# Minibinder design against bacterial ribulose-phosphate 3-epimerase

Target, a bacterial ribulose-phosphate 3-epimerase: MTSRKDGFVSFIFNKIFIMTFLIAPSLLSADMTRLGDEIEAVMAAGADMIHFDVMDNHYVPNLTLGPFVCQHIIERFPDLIVDVHLMVNPVDELITQFAKAGAKRISIHPDSTIHLDRSLALIRELGSQAGLVLNPATSPDCIQWCLKRLDFVLVMTVNPGFAGQTLIPQVIDKIAMIHERYPTLPISVDGGVTAHNIQKLAQAGATHFVAGSAIFADKDYKKSITAMRTQLSAL

Starting binder, 83 residues: SKEALKKFDKNMEKQYEKQSKFIDEEFEEYVEEEIEEKGGKATDEDYKEFEELKKELYERLDKQHDKNKKKRLKDLLEALKNQ

Folding the sequences together gives this model.
């Protein structure tokens, strides 16, 4: 009774949490020599979670942070939601390592595995929320065939691999198409998100906003996050 | 700015309605599954426990909604002052 009830209550409020507007600073734009302090500052400034980009120099021409760093972050901040974006090929071993490190959200690209259904199922089996990542030119057609495996989709509004890029405007139409077709599926967006475009992204149906340089480049993180919140509150 | 506040209130109401519909639908399914686990028959005590659970869900939703609304309203009012 109590164990099944507690699981149901947790399920309900986890889903309600991801149905609200969420701001996720991308650590790719943070000062890597002070990462723990950067996380503490940006969370105190009003962020909802952190976005953790994993690159292997095979899927994208860049190399970033691994599960060991994610584990240390979660050990220091045990209540922190870490949103892991795997830009790696092959992907399944790193799914396992990041889930075991405590990542709450794990998103993968459909072309990082020849067994997308199985890879998404692995994320959920290990207790993490499963996300599907769509690059700017990637069709959303496969969503219909894995919808029951998904907790969210991550729509890239820039090509993955580097910080500081400008949003690709035609991807906003793709966000709107996904939202119209799957109105209860949360949509995360990553790439060129700023206070100036966040409202248009939200109007298209996005509810999770990954932002890097828009938050970290100006050392007043509270001001930057408040500007984004203000635009979202007008909706 | 009166227009912005009316739109804000309407959008917060829409968010609450979506969340409460989600709770209602998932709660109904949860109750059906719990009754099925008991062999298809639930006692008066079981129904009291279901009602208490629904009340707890809505109490928590209402508290989160009020907190979120206050925070977002504060941000909106700050933005309107800076225009």

The site centres on a helical stretch near the target's N-terminus, where Phe8, Val9, Phe11, Ile12, Phe13, Ile16 and Met19 form a hydrophobic surface. The binder lays two helices against it, using Gln19, Phe22, Ile23, Glu26 and Tyr30 among others from the first, and Leu53, Leu57, Arg60, Leu61 and Gln64 from the second. At one end, binder Glu34 and Glu56 form salt bridges with target Arg4 and Lys5, respectively. At the other, the binder meets target Phe21 and the C-terminal segment from Arg229 to Leu235.

All structures and outcomes here are computed predictions of the interface, not measurements. Each trial mutates the parent sequence, meaning the best design so far, and is compared with it.

## 1. Lys21→Leu

Binder Lys21, in the first helix, makes no steady contact with the target. With leucine in its place, predicted affinity rises, and the mutant becomes the parent sequence.

Leu21 packs against target Thr184, as binder Phe22 now does too. Binder Lys18 leaves target Met19 to pack against and hydrogen-bond with target His179. A compact nonpolar side chain probably suits the threonine's methyl group better than a flexible, charged one, helping this helix settle against an additional patch.

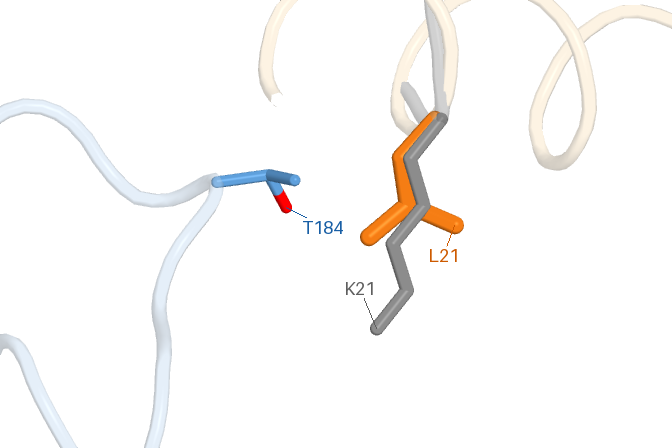
Lys21→Leu beside target Thr184, with the old binder laid onto the new pose, the old side chain in gray, the new one in orange and target residues in blue. Dashes in these pictures mark polar contacts in a single prediction; some don't hold up in repeat predictions, and the text doesn't count them.

## 2. Gln19→Met

Binder Gln19, also in the first helix, lies against target Ile16 and Met19. Computed binding goes down with methionine here, so glutamine stays.

The methionine touches the same target residues, while binder Gln64 loses its contact with target Phe13. A nonpolar side chain might seem a natural match for these neighbours, but it finds no new partner, and the contacts do not clearly explain the decline.

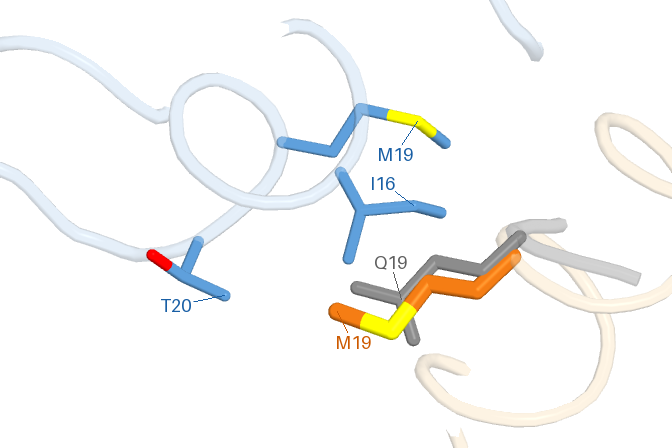
Gln19→Met on the binder, with target Ile16, Met19 and Thr20.

## 3. Asn11→Asp + Leu76→Lys

Both binder residues meet the target's C-terminus: Asn11, in the first helix, rests on Leu235, and Leu76, in the second, on Ser233 and Ala234. The modelled interface deteriorates sharply, and neither mutation is kept.

Neither Asp11 nor Lys76 holds a steady contact. Farther along the binder, Lys18 comes away from target His179 and Leu21 from target Thr184. Charged groups are costly to remove from water, which may make them poor replacements against this largely nonpolar tail. The trial cannot say how much of the loss belongs to each.

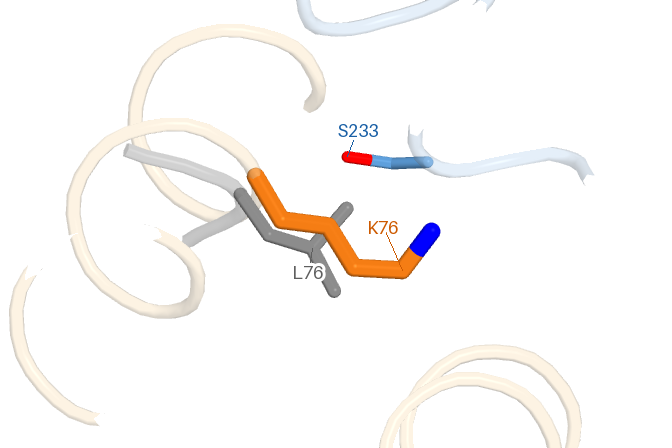
Leu76→Lys near target Ser233, with the old binder laid onto the new pose.

## 4. Ser20→Ala + Arg72→Met

Binder Ser20 has no steady target contact. Binder Arg72, in the second helix, packs against target Phe21 and hydrogen-bonds to the backbone of target Leu232 and Leu235. Together the mutations are expected to enhance affinity, and both enter the parent sequence.

Ala20 also stays clear of the target. Met72 keeps the contact with Phe21, packs against target Ser233 and makes a backbone hydrogen bond to it. Methionine may cover the aromatic ring without the cost of partly burying a charge, while alanine may steady the first helix. Either or both could account for the gain.

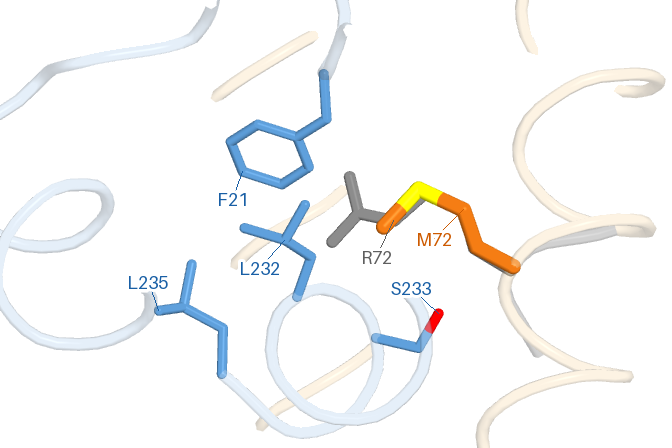
Arg72→Met on the binder, with target Phe21, Leu232, Ser233 and Leu235.

## 5. Leu61→Ile

Binder Leu61 sits in the second helix against target Ile16. Predicted affinity falls on the switch to its isomer, and the parent sequence keeps leucine.

Ile61 still reaches Ile16. Target Ile12 gains a contact with binder Leu57 but loses one with binder Ile23, and binder Glu37 stops packing against target Arg4. Isoleucine branches closer to the backbone and is somewhat less favourable in a helix, so it may disturb the fit despite being just as hydrophobic.

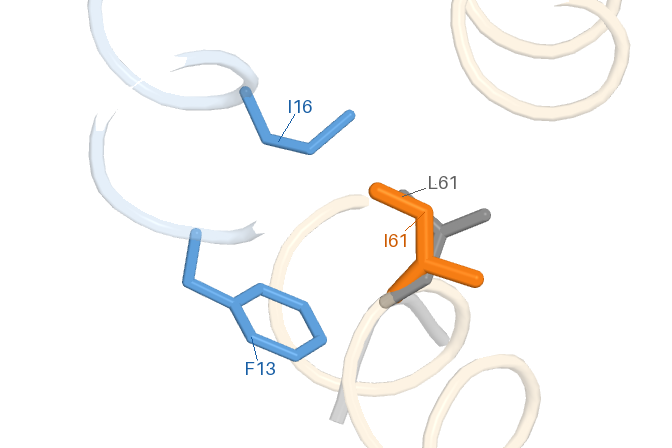
Leu61→Ile on the binder, with target Phe13 and Ile16.

## 6. Asn68→Tyr

Binder Asn68, in the second helix, only grazes target Thr20. Tyrosine sends computed binding up and is carried forward.

Tyr68 packs against Thr20 and hydrogen-bonds to the backbone of target Phe21. Nearby, binder Met72 gains packing on target Leu232 and gives up its backbone hydrogen bond to target Ser233. The larger side chain appears to bridge a gap that asparagine leaves open. Tyrosine suits such a loop, offering a ring for the nonpolar surface and a hydroxyl for exposed backbone.

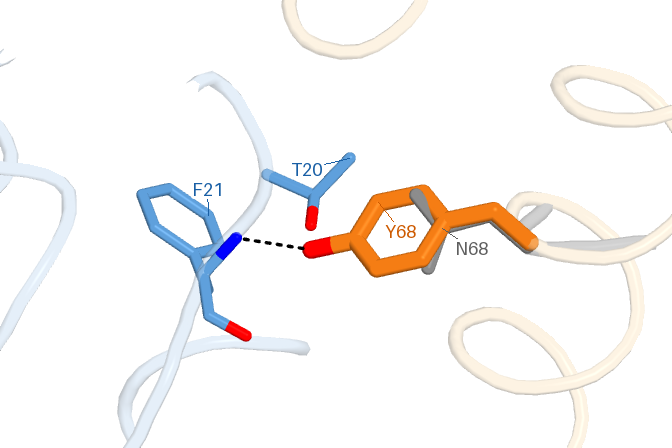
Asn68→Tyr on the binder, with target Thr20 and Phe21.

## 7. Gln19→Phe

Binder Gln19 still rests on target Ile16 and Met19 in the updated parent sequence. Phenylalanine is expected to reduce affinity greatly, and it is not adopted.

The ring touches both residues and extends to target Thr20. Binder Met72 regains its backbone hydrogen bond to target Ser233, but binder Leu61 loses target Ile16. A rigid, bulky ring may crowd this spot and displace the second helix's packing on the same isoleucine.

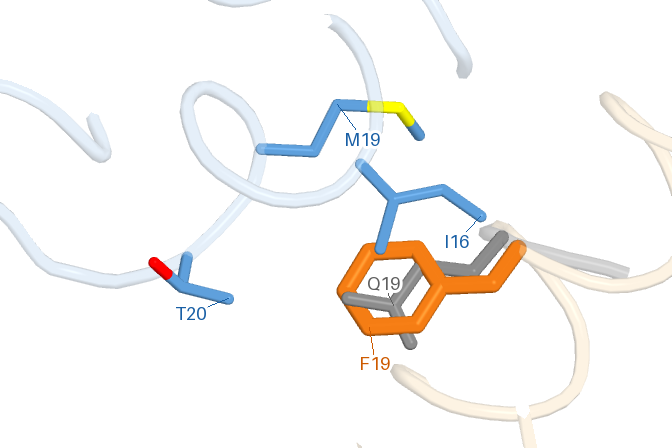
Gln19→Phe on the binder, with target Ile16, Met19 and Thr20.

## 8. Glu33→Asp

Binder Glu33, late in the first helix, has no steady partner on the target. Shortening it to aspartate leaves predicted affinity about level, and the parent sequence stands.

Asp33 just brushes target Arg4. The charge is conserved and neither side chain engages firmly, which probably explains the indifference.

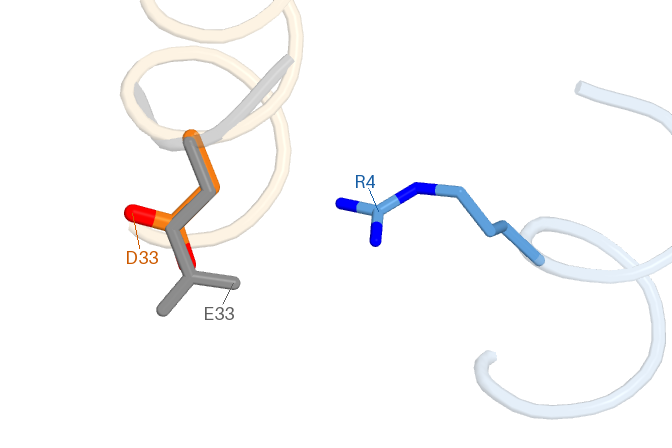
Glu33→Asp on the binder, with target Arg4.

## 9. Arg60→Tyr

Binder Arg60 lies against target Phe13 from the second helix. With tyrosine the modelled interface deteriorates, so arginine remains.

Tyr60 touches target Phe13 and Ile16, and its neighbours rearrange. Binder Leu57 trades Phe13 for target Phe8, binder Gln19 trades packing on Ile16 for a hydrogen bond to its backbone, and binder Gln15 reaches target Thr20. Arginine's flexible chain and flat tip can already lie well against an aromatic ring. The stiffer tyrosine seems to win its extra contact at the expense of existing packing.

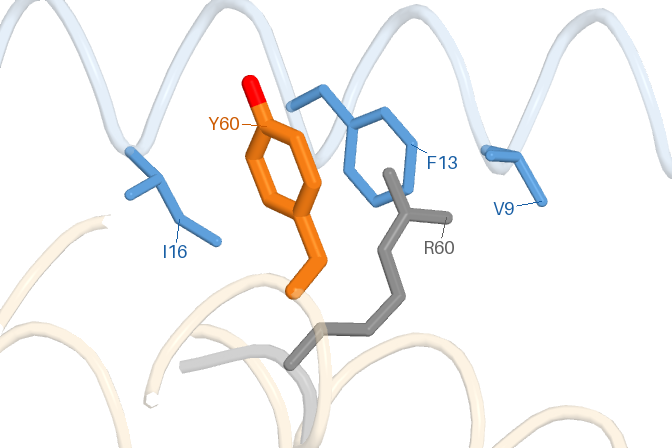
Arg60→Tyr on the binder, with target Val9, Phe13 and Ile16.

## 10. Leu57→Phe

Binder Leu57 packs against target Val9 and Phe13, in the middle of the hydrophobic surface. Predicted affinity falls with phenylalanine, and the mutation is dropped.

Phe57 keeps both contacts and adds target Phe8 and Ile12, but binder Leu53 loses Phe8 and binder Ile23 loses Ile12. Binder Gln15 also gains target Thr20, and binder Gln19 bonds to the backbone of target Ile16. The ring apparently takes over surface that its neighbours already cover, so touching more residues does not make a better fit.

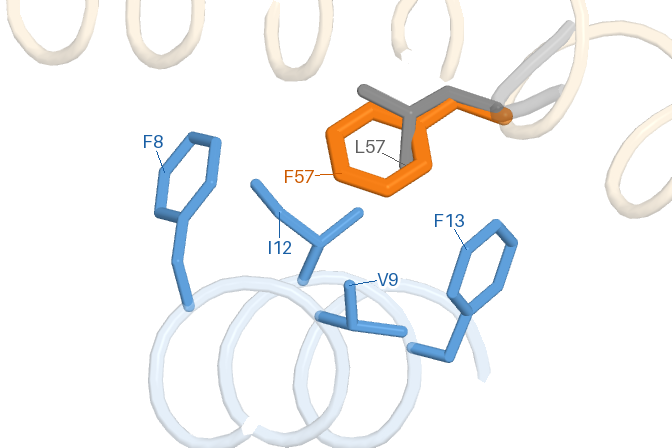
Leu57→Phe on the binder, with target Phe8, Val9, Ile12 and Phe13.

## 11. Gln64→Asp

Binder Gln64 is another second-helix contact for target Phe13. Computed binding is essentially unchanged with aspartate, and the parent sequence retains glutamine.

The shorter Asp64 makes only glancing contact with the ring. This suggests that the position contributes little, perhaps because binder Leu57 and Arg60 already cover Phe13.

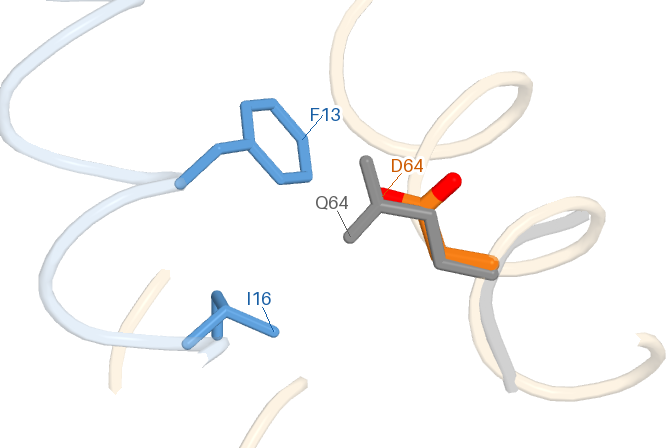
Gln64→Asp on the binder, with target Phe13 and Ile16.

## 12. Lys71→Val

Binder Lys71, in the second helix, sits close to the like charge of target Arg229. Valine is expected to make little difference to affinity, and it is not carried forward.

Val71 has no steady target contact. Any repulsion it removes is probably weak, since exposed, flexible side chains can move apart and are screened by water.

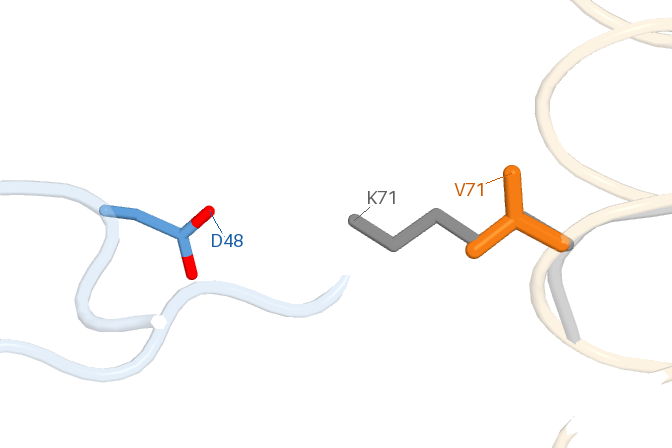
Lys71→Val on the binder, with target Asp48.

## 13. Gln19→Ala

This mutation trims binder Gln19, which spans target Ile16 and Met19, to a methyl group. Computed binding goes down steeply, and the parent sequence is unchanged.

Ala19 reaches only Ile16. The first helix also loses its outer patch, as binder Lys18 leaves target His179 and binder Leu21 and Phe22 leave target Thr184. New contacts on the second helix, including a salt bridge from binder Lys71 to target Asp48, do not compensate. Position 19 seems to need enough length to reach target Met19 and seat the helix, without the bulk of a ring.

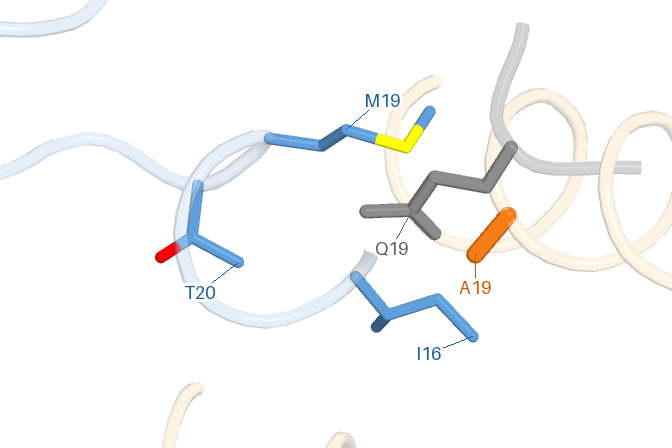
Gln19→Ala on the binder, with target Ile16, Met19 and Thr20.

## 14. Leu21→Glu + Leu61→Phe

Binder Leu21 packs against target Thr184, and binder Leu61 against target Ile16. Predicted affinity falls heavily for the pair, so both leucines stay.

Glu21 still touches Thr184, and Phe61 reaches target Phe13 as well as Ile16. Binder Phe27 gains target Phe8 and some backbone hydrogen bonds appear, but binder Ile23 loses target Ile12. The glutamate may put a charge where nonpolar packing is preferred, and the ring may crowd the core. Their separate effects are unknown.

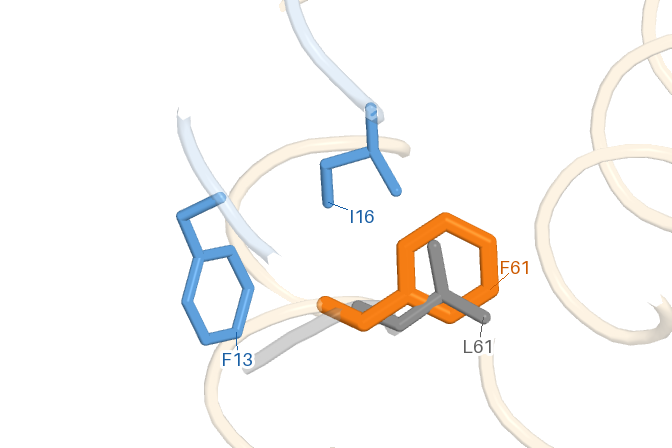
Leu61→Phe on the binder, with target Phe13 and Ile16.

## 15. Glu17→Asp + Gln19→Met

Binder Glu17 makes no steady target contact, while binder Gln19 lies on target Ile16 and Met19. The modelled interface holds about even, and neither mutation is adopted.

Asp17 stays off the target, and the methionine keeps glutamine's contacts. Methionine alone lowered predicted affinity in trial 2, but the parent sequence has since changed and Asp17 is now present, so the cause of the difference is unclear. Being close to glutamine in length may explain why it fares better than alanine or phenylalanine, though it gives no gain in either trial.

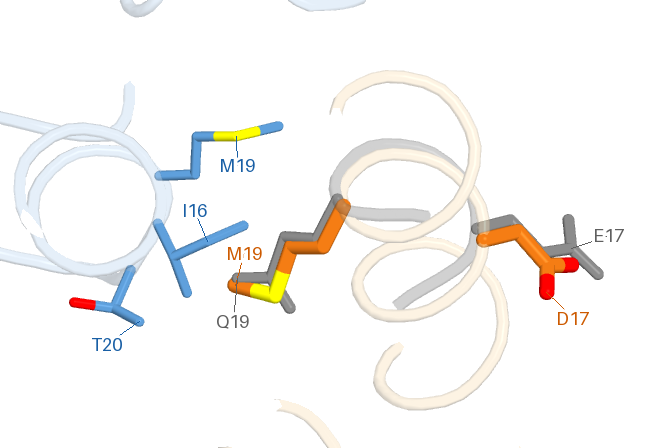
Glu17→Asp + Gln19→Met on the binder, with target Ile16, Met19 and Thr20.

## The best design

The best design comes from trial 6 and carries Ser20→Ala + Lys21→Leu + Asn68→Tyr + Arg72→Met. Its predicted affinity is far above that of the starting binder, and its interface is modelled with confidence.

Final binder: SKEALKKFDKNMEKQYEKQALFIDEEFEEYVEEEIEEKGGKATDEDYKEFEELKKELYERLDKQHDKYKKKMLKDLLEALKNQ

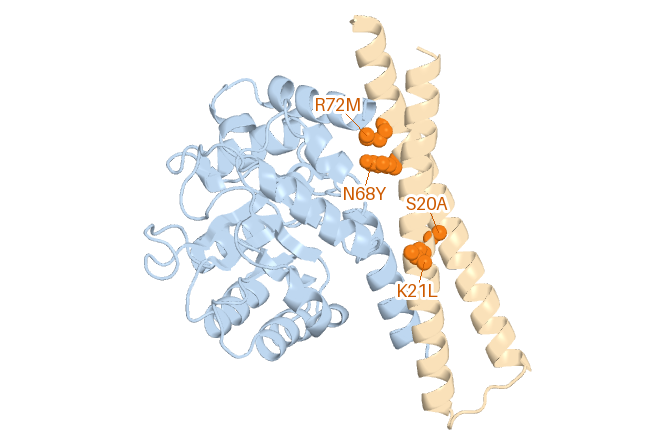
The whole final complex, with the target in pale blue, the binder in pale orange and the side chains that differ from the start as orange spheres.

## What this target wants

The predictions favor close, uncrowded packing over the target's hydrophobic helix from Phe8 to Met19. On the binder, Phe22, Ile23, Glu26, Tyr30 and Leu53 supply much of it, though they are untested by mutation. Leucine is preferred at binder positions 57 and 61 and arginine at 60, while 19 needs a flexible side chain of medium length, with glutamine the best of those tried. Acidic binder residues at 29, 34, 37 and 56, also untested, pair with target Lys148, Arg4 and Lys5.

The predicted gains lie around this core. They come from a nonpolar leucine at binder position 21 against target Thr184, a tyrosine at 68 against target Thr20 and the Phe21 backbone, and a methionine at 72 against target Phe21, Leu232 and Ser233, the last supported only in combination with Ala20. Binder positions 33, 64 and 71 tolerate the substitutions tried.

The predictions argue against aromatic rings at binder positions 19, 57 and 60, alanine at 19 and isoleucine at 61. On the weaker evidence of paired mutations, they also disfavor phenylalanine at 61, an acid at 21, and new charges at 11 and 76 facing the target's C-terminus.